A binder for this site has to cover greasy side chains while accommodating the charged ones beside them. The target is a carboxymuconolactone decarboxylase-like domain-containing protein from Actinomycetes, and its mostly helical surface mixes phenylalanine, isoleucine and alanine with lysine, arginine and glutamate. All structures and outcomes here came from computational prediction, and no binding was measured.

Target sequence: MIMVFTVHTVDTAPHESRPALEAIRAKFGGVPRAAALQAESPALLNGFLAASAAFEAVSLPPVVREAVILAVAHRNGCEVCVRIHSAELARMDRADVVRDIAAGLRSDDAPVAATVTLVGRLFDGAGRVENAELQEFFDAGFTPRNALEVVFGVGVYTVSTFANRLVGA

Starting minibinder, 66 residues: MSELKKLVKEALDNPVLAKLFFEFAEDFGHGIDEDMLRRVYEMPDSDDDNPEYQTVSEMLSNKLPW

Co-folded model of the target and the binder:
């Protein structure tokens, strides 16, 4: 068996990845396997962390942001991402959203349901979405800014889910 | 009651939430279980340098970037 990807430590990682790994270790008492593997590319690790921070600052409500991420994680089959973002939604007292997304069921929360539907449409059409489908998102109380923010979230979390799947996180 | 103790209490009262936290902690190399949550819940907040208190705080109170 040939080891293709290295599970880095702070001391083995490329120099430009080390500050991010140190910050994670300081905050959480450890470096998760996903970050340890992604550290091979400082551009990937640091770029993702910066992009995820930018997504956290968008105008989508917090539950909706997490629903985008969890939907991407399920769609792309990233088990570690599913665990992380299920825990985050559960911390927000929204385990109902976790169960519905995992089961492929439509949420009773209309904004969440419309958002998860839009995520699926973006994947299915590679960005092309019928006007009527986009109008359903707006009818749930969202704006054109919010639609672009969903696109941004899909992109950001495709980076991390693809990376994690590739490296075996 | 501290914010940490509120989160710990929520996890103790909700097995689904507790399981998500236990699995989350495992990704960081931490073994958290129900008994540890109970011990931390019962600790005075002045024991915040206790290793179990710190581990539970780090896992339950911090939001991950990804």
């Amino acid at each position: 068996m040939i080891m293709v990807f290295t599970v880095h430590t702070v001391d083995t990682a490329p120099h430009e990845s080390r500050p991010a790994l140190e910050a994670i270790r300081a905050k959480f008492g450890g470096v998760p396997r996903a970050a340890a593997l992604q550290a091979e590319s400082p551009a990937l690790l640091n770029g993702f962390l910066a992009a995820s921070a930018a997504f956290e600052a968008v105008s989508l409500p917090p539950v909706v942001r997490e629903a985008v991420i969890l939907a991407v994680a399920h769609r792309n089959g990233c088990e570690v991402c599913v665990r992380i973002h299920s825990a985050e939604l559960a911390r927000m007292d929204r385990a109902d959203v976790v169960r519905d997304i995992a089961a492929g069921l439509r949420s009773d929360d209309a904004p969440v349901a419309a958002t998860v539907t839009l995520v699926g449409r973006l994947f299915d059409g590679a960005g092309r979405v019928e006007n009527a489908e986009l109008q359903e998102f707006f009818d749930a109380g969202f704006t054109p800014r919010n639609a672009l923010e969903v696109v941004f979230g899909v992109g950001v979390y495709t980076v991390s889910t693809f990376a994690n799947r590739l490296v075996g996180a | 009651m501290s914010e940490l103790k509120k989160l710990v209490k929520e996890a103790l009262d909700n097995p689904v939430l507790a399981k998500l936290f236990f699995e989350f902690a495992e990704d960081f190399g931490h073994g958290i279980d129900e008994d540890m949550l109970r011990r931390v819940y019962e600790m005075p907040d002045s024991d915040d340098d206790n290793p179990e208190y710190q581990t539970v705080s780090e896992m339950l109170s911090n939001k991950l970037p990804w």

The binder's second helix lay along the target from Arg83 to Arg91, its fourth helix met target Phe28, and its C-terminal tail reached a hydrophobic patch around target Phe48. Each candidate was made from the best design so far and compared with it.

The first candidate had tyrosine in place of Leu64 and phenylalanine in place of Trp66, both in the tail. The leucine had touched target Phe28 and Ile84, and the tryptophan Ile24, Pro32, Ala35, Phe48 and Leu49. Predicted binding was essentially unchanged, and neither change was kept. Phe66 lost target Pro32 and gained Leu45, while Tyr64 added Ile24 and Pro32, so one ring may have compensated for the other.

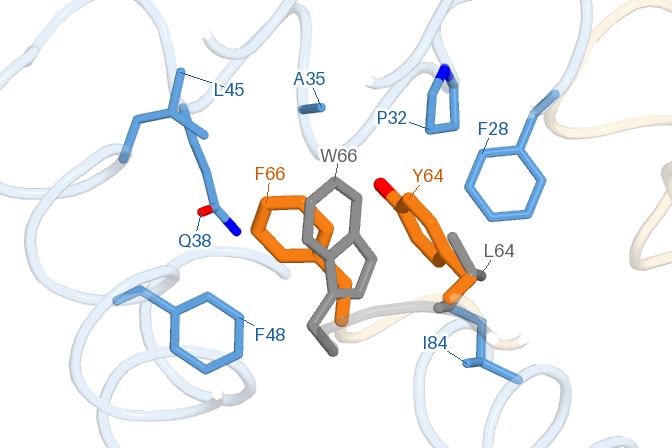
Tyrosine in place of Leu64 and phenylalanine in place of Trp66, with old side chains gray, new ones orange, and target residues including Phe28, Pro32 and Phe48 blue. Each close-up shows one of several predicted models, with close polar atoms joined by dashes; a bond that most other predictions lack is treated as absent in the text.

Next came tryptophan in place of the binder's own Phe28, a second-helix residue that rested on target Phe28 and Pro32. Predicted affinity was lower. The complex could not be modelled reliably, so it is only a guess that the larger ring did not fit.

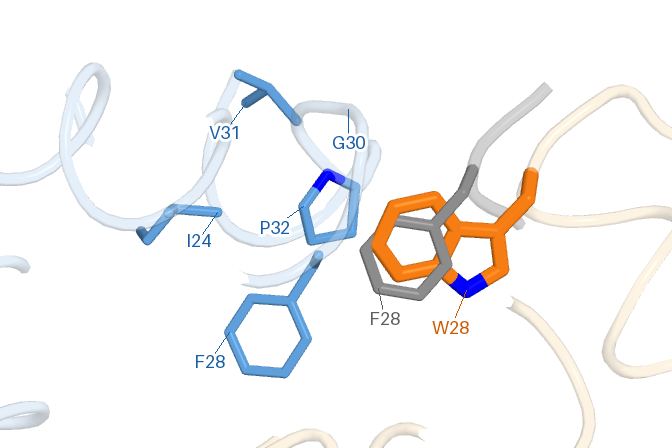
Tryptophan in place of binder Phe28, with target Ile24, Phe28 and Pro32.

In the fourth helix, tyrosine was tried in place of Leu60, whose backbone hydrogen-bonded to target Arg91. This reduced predicted binding and left no trustworthy pose. Tyrosine can make the same backbone bond, so that contact does not explain the loss.

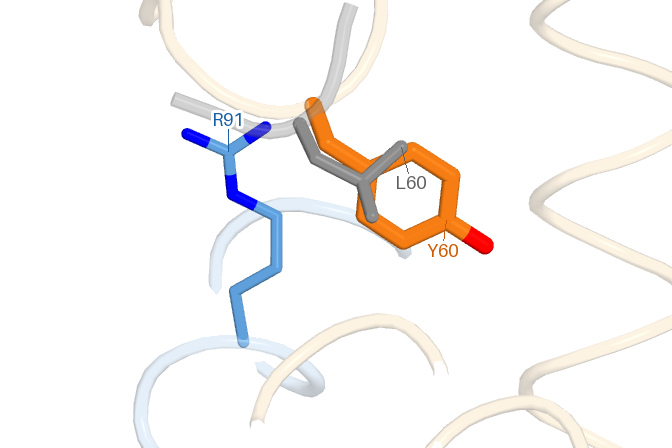
Tyrosine in place of Leu60, beside target Arg91.

Another candidate carried tyrosine in place of Leu17, which touched target Ala90 from the second helix. Predicted affinity stayed about level, and the starting design was retained. The ring spread across target Ala87, Ala90 and Arg91, and binder Asn14 gained a hydrogen bond to the Ala90 backbone. Lost backbone bonds from binder Met59 and Lys63 may have offset those gains.

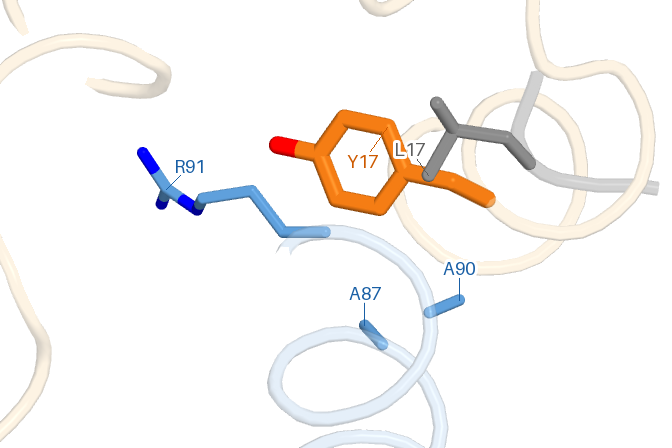
Tyrosine in place of Leu17, with target Ala87, Ala90 and Arg91.

Tryptophan then went in place of Asn62, a tail residue that lay against target Lys27 and Phe28 and hydrogen-bonded to the Lys27 backbone. Predicted binding was reduced. No dependable structure emerged, but a bulky indole would plausibly struggle to reproduce the small amide's bond.

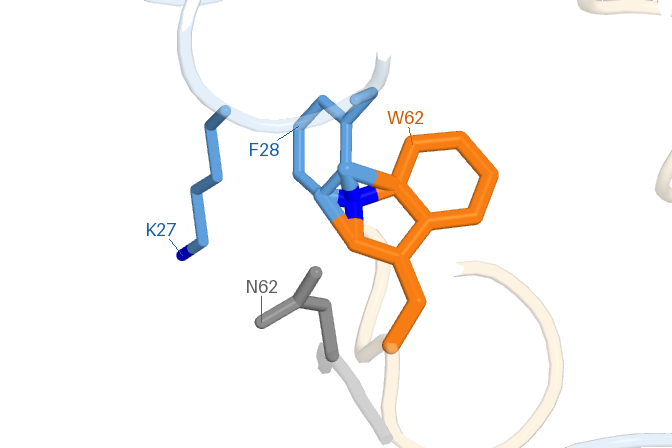
Tryptophan in place of Asn62, with target Lys27 and Phe28.

Glutamine in place of Leu60 was paired with phenylalanine in place of Leu64. The former leucine had bonded to target Arg91 through its backbone, and the latter had touched Phe28 and Ile84. The pair had lower predicted affinity. Its placement on the target was uncertain, and neither change could be singled out.

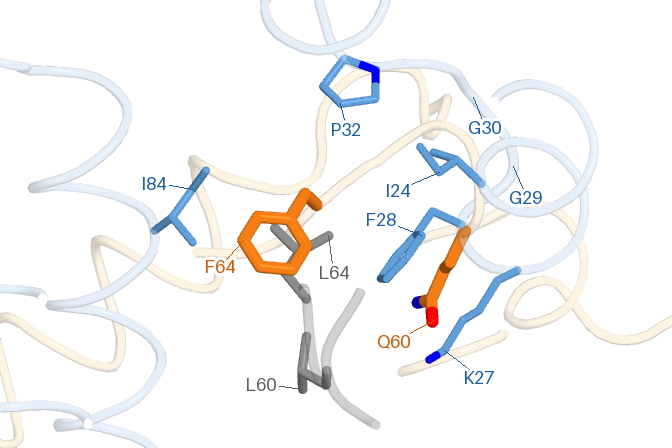
Glutamine in place of Leu60 and phenylalanine in place of Leu64, overlaid on the earlier design's pose near target Lys27, Phe28 and Ile84.

The next candidate combined tyrosine in place of Leu17, the contact to target Ala90, with proline in place of Leu64, the contact to target Phe28 and Ile84. Predicted affinity was much higher, and this became the best design so far. Tyr17 made the same contacts as before, Pro64 kept the leucine's partners, and binder Pro65 reached target Phe48. Since the tyrosine alone had been neutral, the gain probably came from the proline or from the combination. Proline restricts the backbone and may have held the tail in a shape suited to the site.

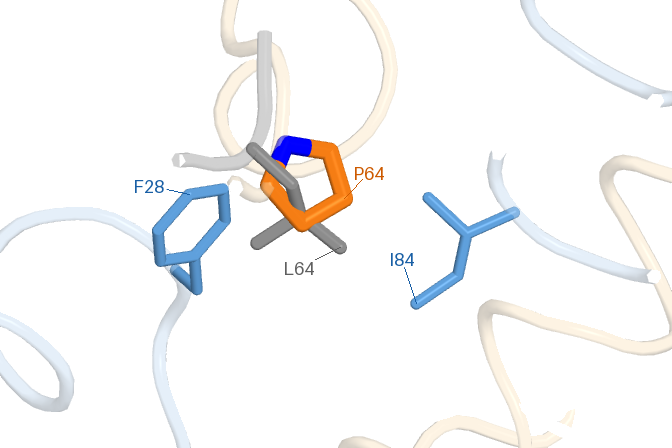
Proline in place of Leu64, with target Phe28 and Ile84.

On that background came tyrosine in place of Leu7, which grazed target Arg91 from the first helix, and leucine in place of Asp27, which touched target Val80 and formed a salt bridge with Arg83 from the second. Predicted binding was sharply reduced. Tyr7 found no lasting contact, while Leu27 lay against target Val80, Arg83 and Ile84. Losing the salt bridge is a likely cause, although Tyr7 could also have disturbed the binder's fold.

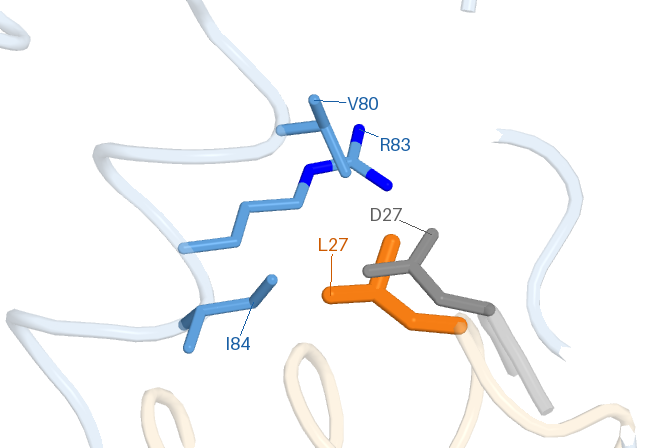
Leucine in place of Asp27, with target Val80, Arg83 and Ile84.

Glutamate in place of Leu20 was tested with glycine in place of Asn62. The second-helix leucine had covered target Ser86 and Ala87, and the asparagine had bonded to the target's Lys27 backbone. The result was far lower predicted affinity. Glu20 reached target Arg83 without forming a salt bridge, and Gly62 lost the hydrogen bond and only skimmed the surface. Either a partly buried charge or a looser tail could have been responsible.

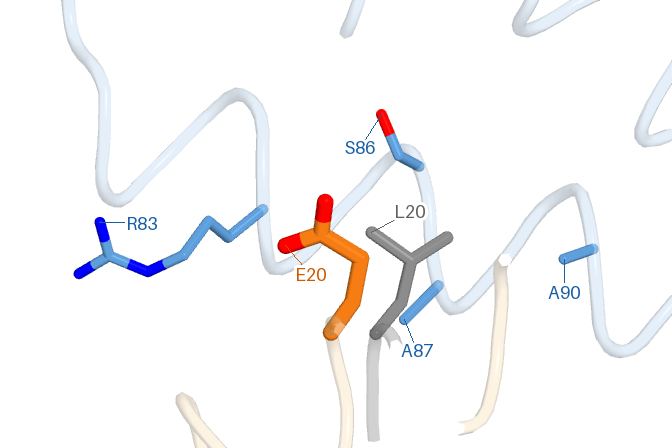
Glutamate in place of Leu20, with target Arg83, Ser86, Ala87 and Ala90.

Lysine was then put in place of Glu58, which leaned on target Phe28 from the fourth helix. Predicted binding improved greatly, and the change was carried forward. Lys58 touched target Lys27 as well as Phe28. Simple charge pairing would have favored glutamate near a lysine, so the benefit may have come from packing by the longer hydrocarbon stem, or from easing repulsion within this acidic binder.

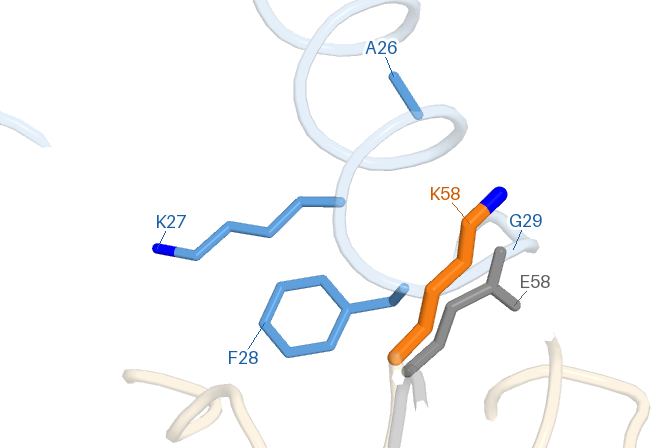
Lysine in place of Glu58, with target Ala26, Lys27, Phe28 and Gly29.

The following candidate had arginine in place of His30 and serine in place of Pro64. The loop histidine had touched target Gly29 and bonded to the Phe28 backbone, while the proline sat against target Phe28 and Ile84. Predicted affinity was much lower. Arg30 shifted the hydrogen bond to Gly29, and Ser64 made only glancing contact. This fitted the idea that proline steadied the tail, though the arginine may have shared the blame.

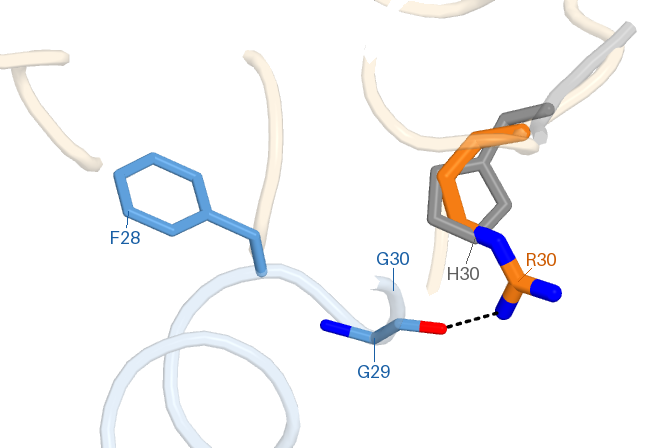
Arginine in place of His30, with target Phe28, Gly29 and Gly30.

Aspartate in place of Lys58 altered the side chain lying on target Lys27 and Phe28. A large reduction in predicted binding followed. Asp58 kept Phe28 but lost Lys27, and binder Pro65 lost its backbone bond to target His85. Both acidic residues had now fared worse than lysine, consistent with a preference for reach, positive charge or both.

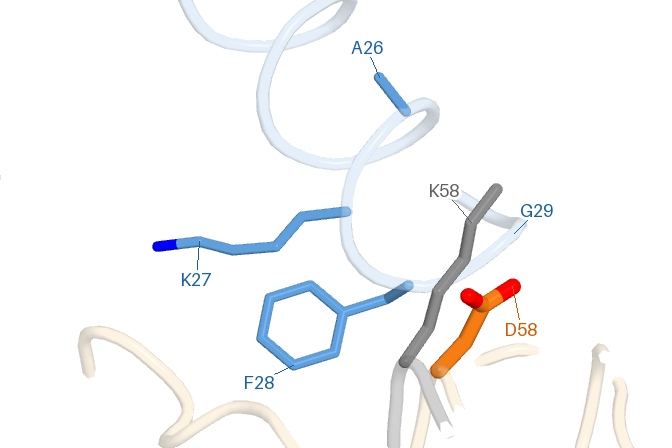
Aspartate in place of Lys58, with target Ala26 through Gly29.

Tryptophan was next tried in place of Tyr17, which covered target Ala87, Ala90 and Arg91. Predicted affinity came out far lower. The indole bonded to the Ala87 backbone and still touched the other two, but binder Asn14 lost its bond to Ala90 and Pro64 slipped off target Phe28. The larger ring may have shifted how the whole binder sat.

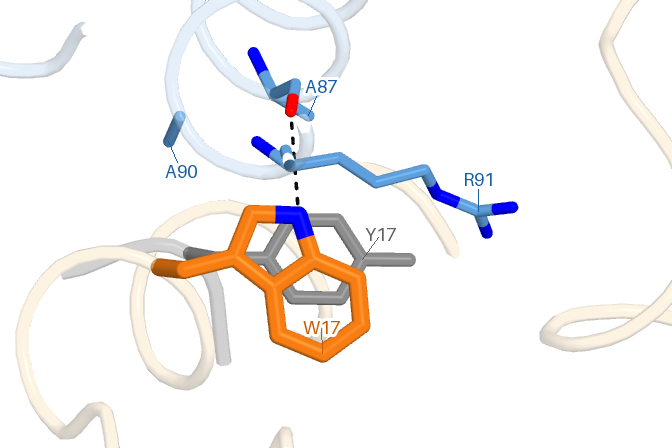
Tryptophan in place of Tyr17, with target Ala87, Ala90 and Arg91.

Threonine in place of Glu23 changed a second-helix residue that only brushed target Arg83. Predicted binding was strongly reduced. Thr23 actually made closer contact with Arg83, so local packing does not explain the result. In the tail, hydrogen bonds to target Gln38 and His85 disappeared. Threonine's poorer fit in helices, or the loss of a negative charge near the arginine, might have contributed.

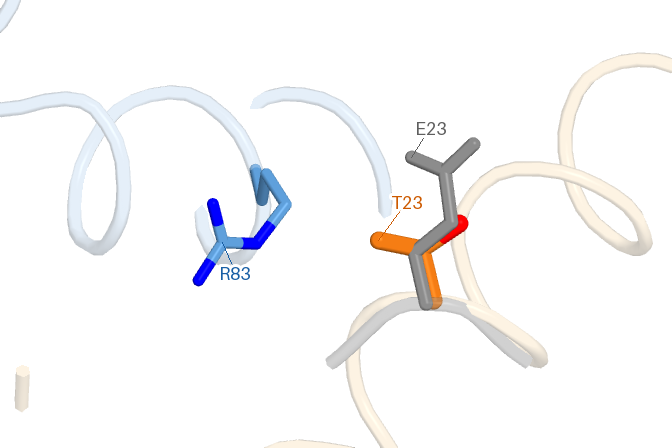
Threonine in place of Glu23, beside target Arg83.

Valine in place of Phe24 came with histidine in place of Lys63. The phenylalanine had rested on target Ile84 and Ala87 from the second helix, and the tail lysine had touched target Glu88 and formed salt bridges with Glu56 and Glu66. Predicted affinity was higher, and both changes were kept. Val24 sat against target Arg83 and Ile84, while His63 hydrogen-bonded to Glu88 and touched Arg91. The smaller valine may have let the helix settle better, but this comparison could not separate the two changes.

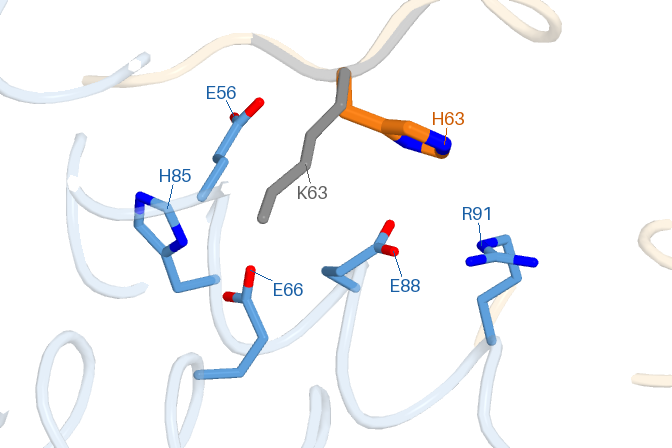
Histidine in place of Lys63, with target Glu56, Glu66, Glu88 and Arg91.

Another second-helix candidate had glutamate in place of Val16, which lightly touched target Ala90 and Ala95, and lysine in place of Glu26, which had no consistent partner. Predicted binding hardly moved, so neither was adopted. Glu16 contacted target Ala95 and formed a salt bridge with Arg99, while Lys26 remained unengaged. A salt bridge at the rim may barely repay the cost of shedding water.

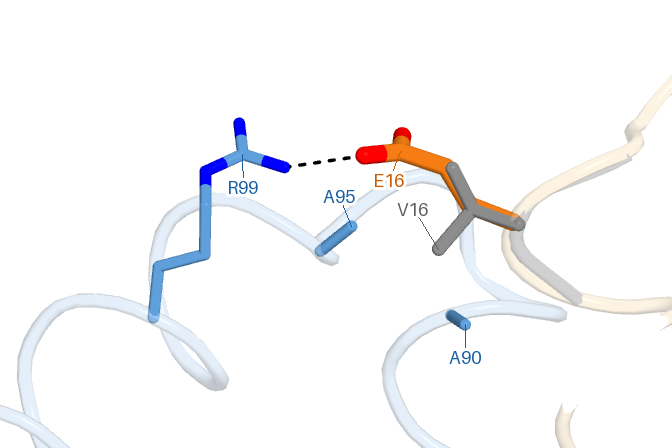
Glutamate in place of Val16, with target Ala90, Ala95 and Arg99.

Glutamate in place of Val16, near target Ala90 and Ala95, was also combined with lysine in place of His63, which had engaged target Glu88 and Arg91. Predicted affinity was about the same, and the best design so far stood. Glu16 again paired with target Arg99, and Lys63 regained its bridges to Glu56 and Glu66. Histidine and lysine thus looked roughly interchangeable, an indirect hint that Val24 mattered more in the earlier gain.

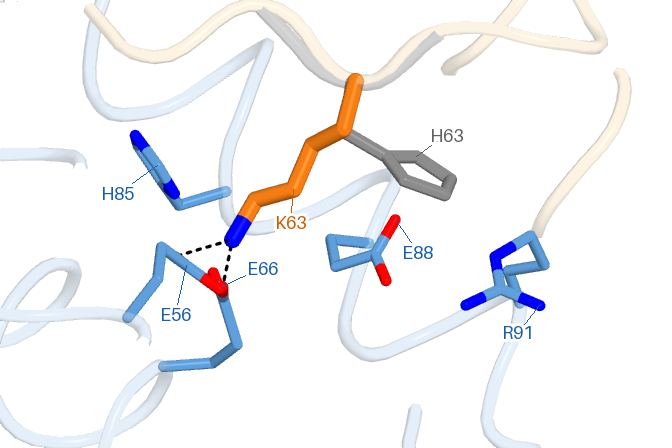
Lysine in place of His63, with target Glu56, Glu66, Glu88 and Arg91.

The best design overall carried Tyr17, Val24, Lys58, His63 and Pro64. Its predicted affinity was far higher than that of the start, and its interface was modelled with confidence.

Final sequence: MSELKKLVKEALDNPVYAKLFFEVAEDFGHGIDEDMLRRVYEMPDSDDDNPEYQTVSKMLSNHPPW

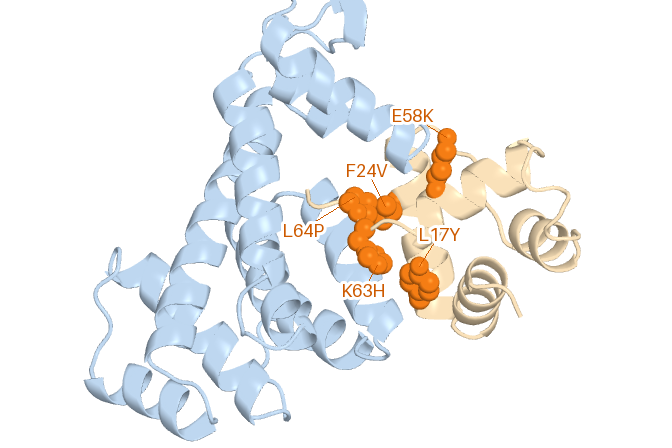
The whole final complex, with the target pale blue, the binder pale orange and the side chains that differ from the start as orange spheres.

Along the target helix from Arg83 to Arg91, the predictions favored Tyr17, modest hydrophobic side chains at binder positions 20 and 24, and acidic ones at 23 and 27 near target Arg83. Around target Lys27 and Phe28, they favored phenylalanine at binder position 28, lysine at 58, and the hydrogen bonds from His30 and Asn62 to the target backbone. The preferred tail had histidine or lysine at 63 facing the target's glutamates, proline at 64, and an aromatic residue at 66 on the hydrophobic patch.

The predictions argued against tryptophan at binder positions 17, 28 and 62, tyrosine at 60, threonine at 23 and an acid at 58. With less certainty, because the changes came in pairs, they also disfavored a charge at 20, losing the acid at 27, and small, flexible residues at 62 or 64. Extra bulk or an added salt bridge at the rim was not enough to raise predicted affinity, so the existing contacts deserve protection before new ones are sought.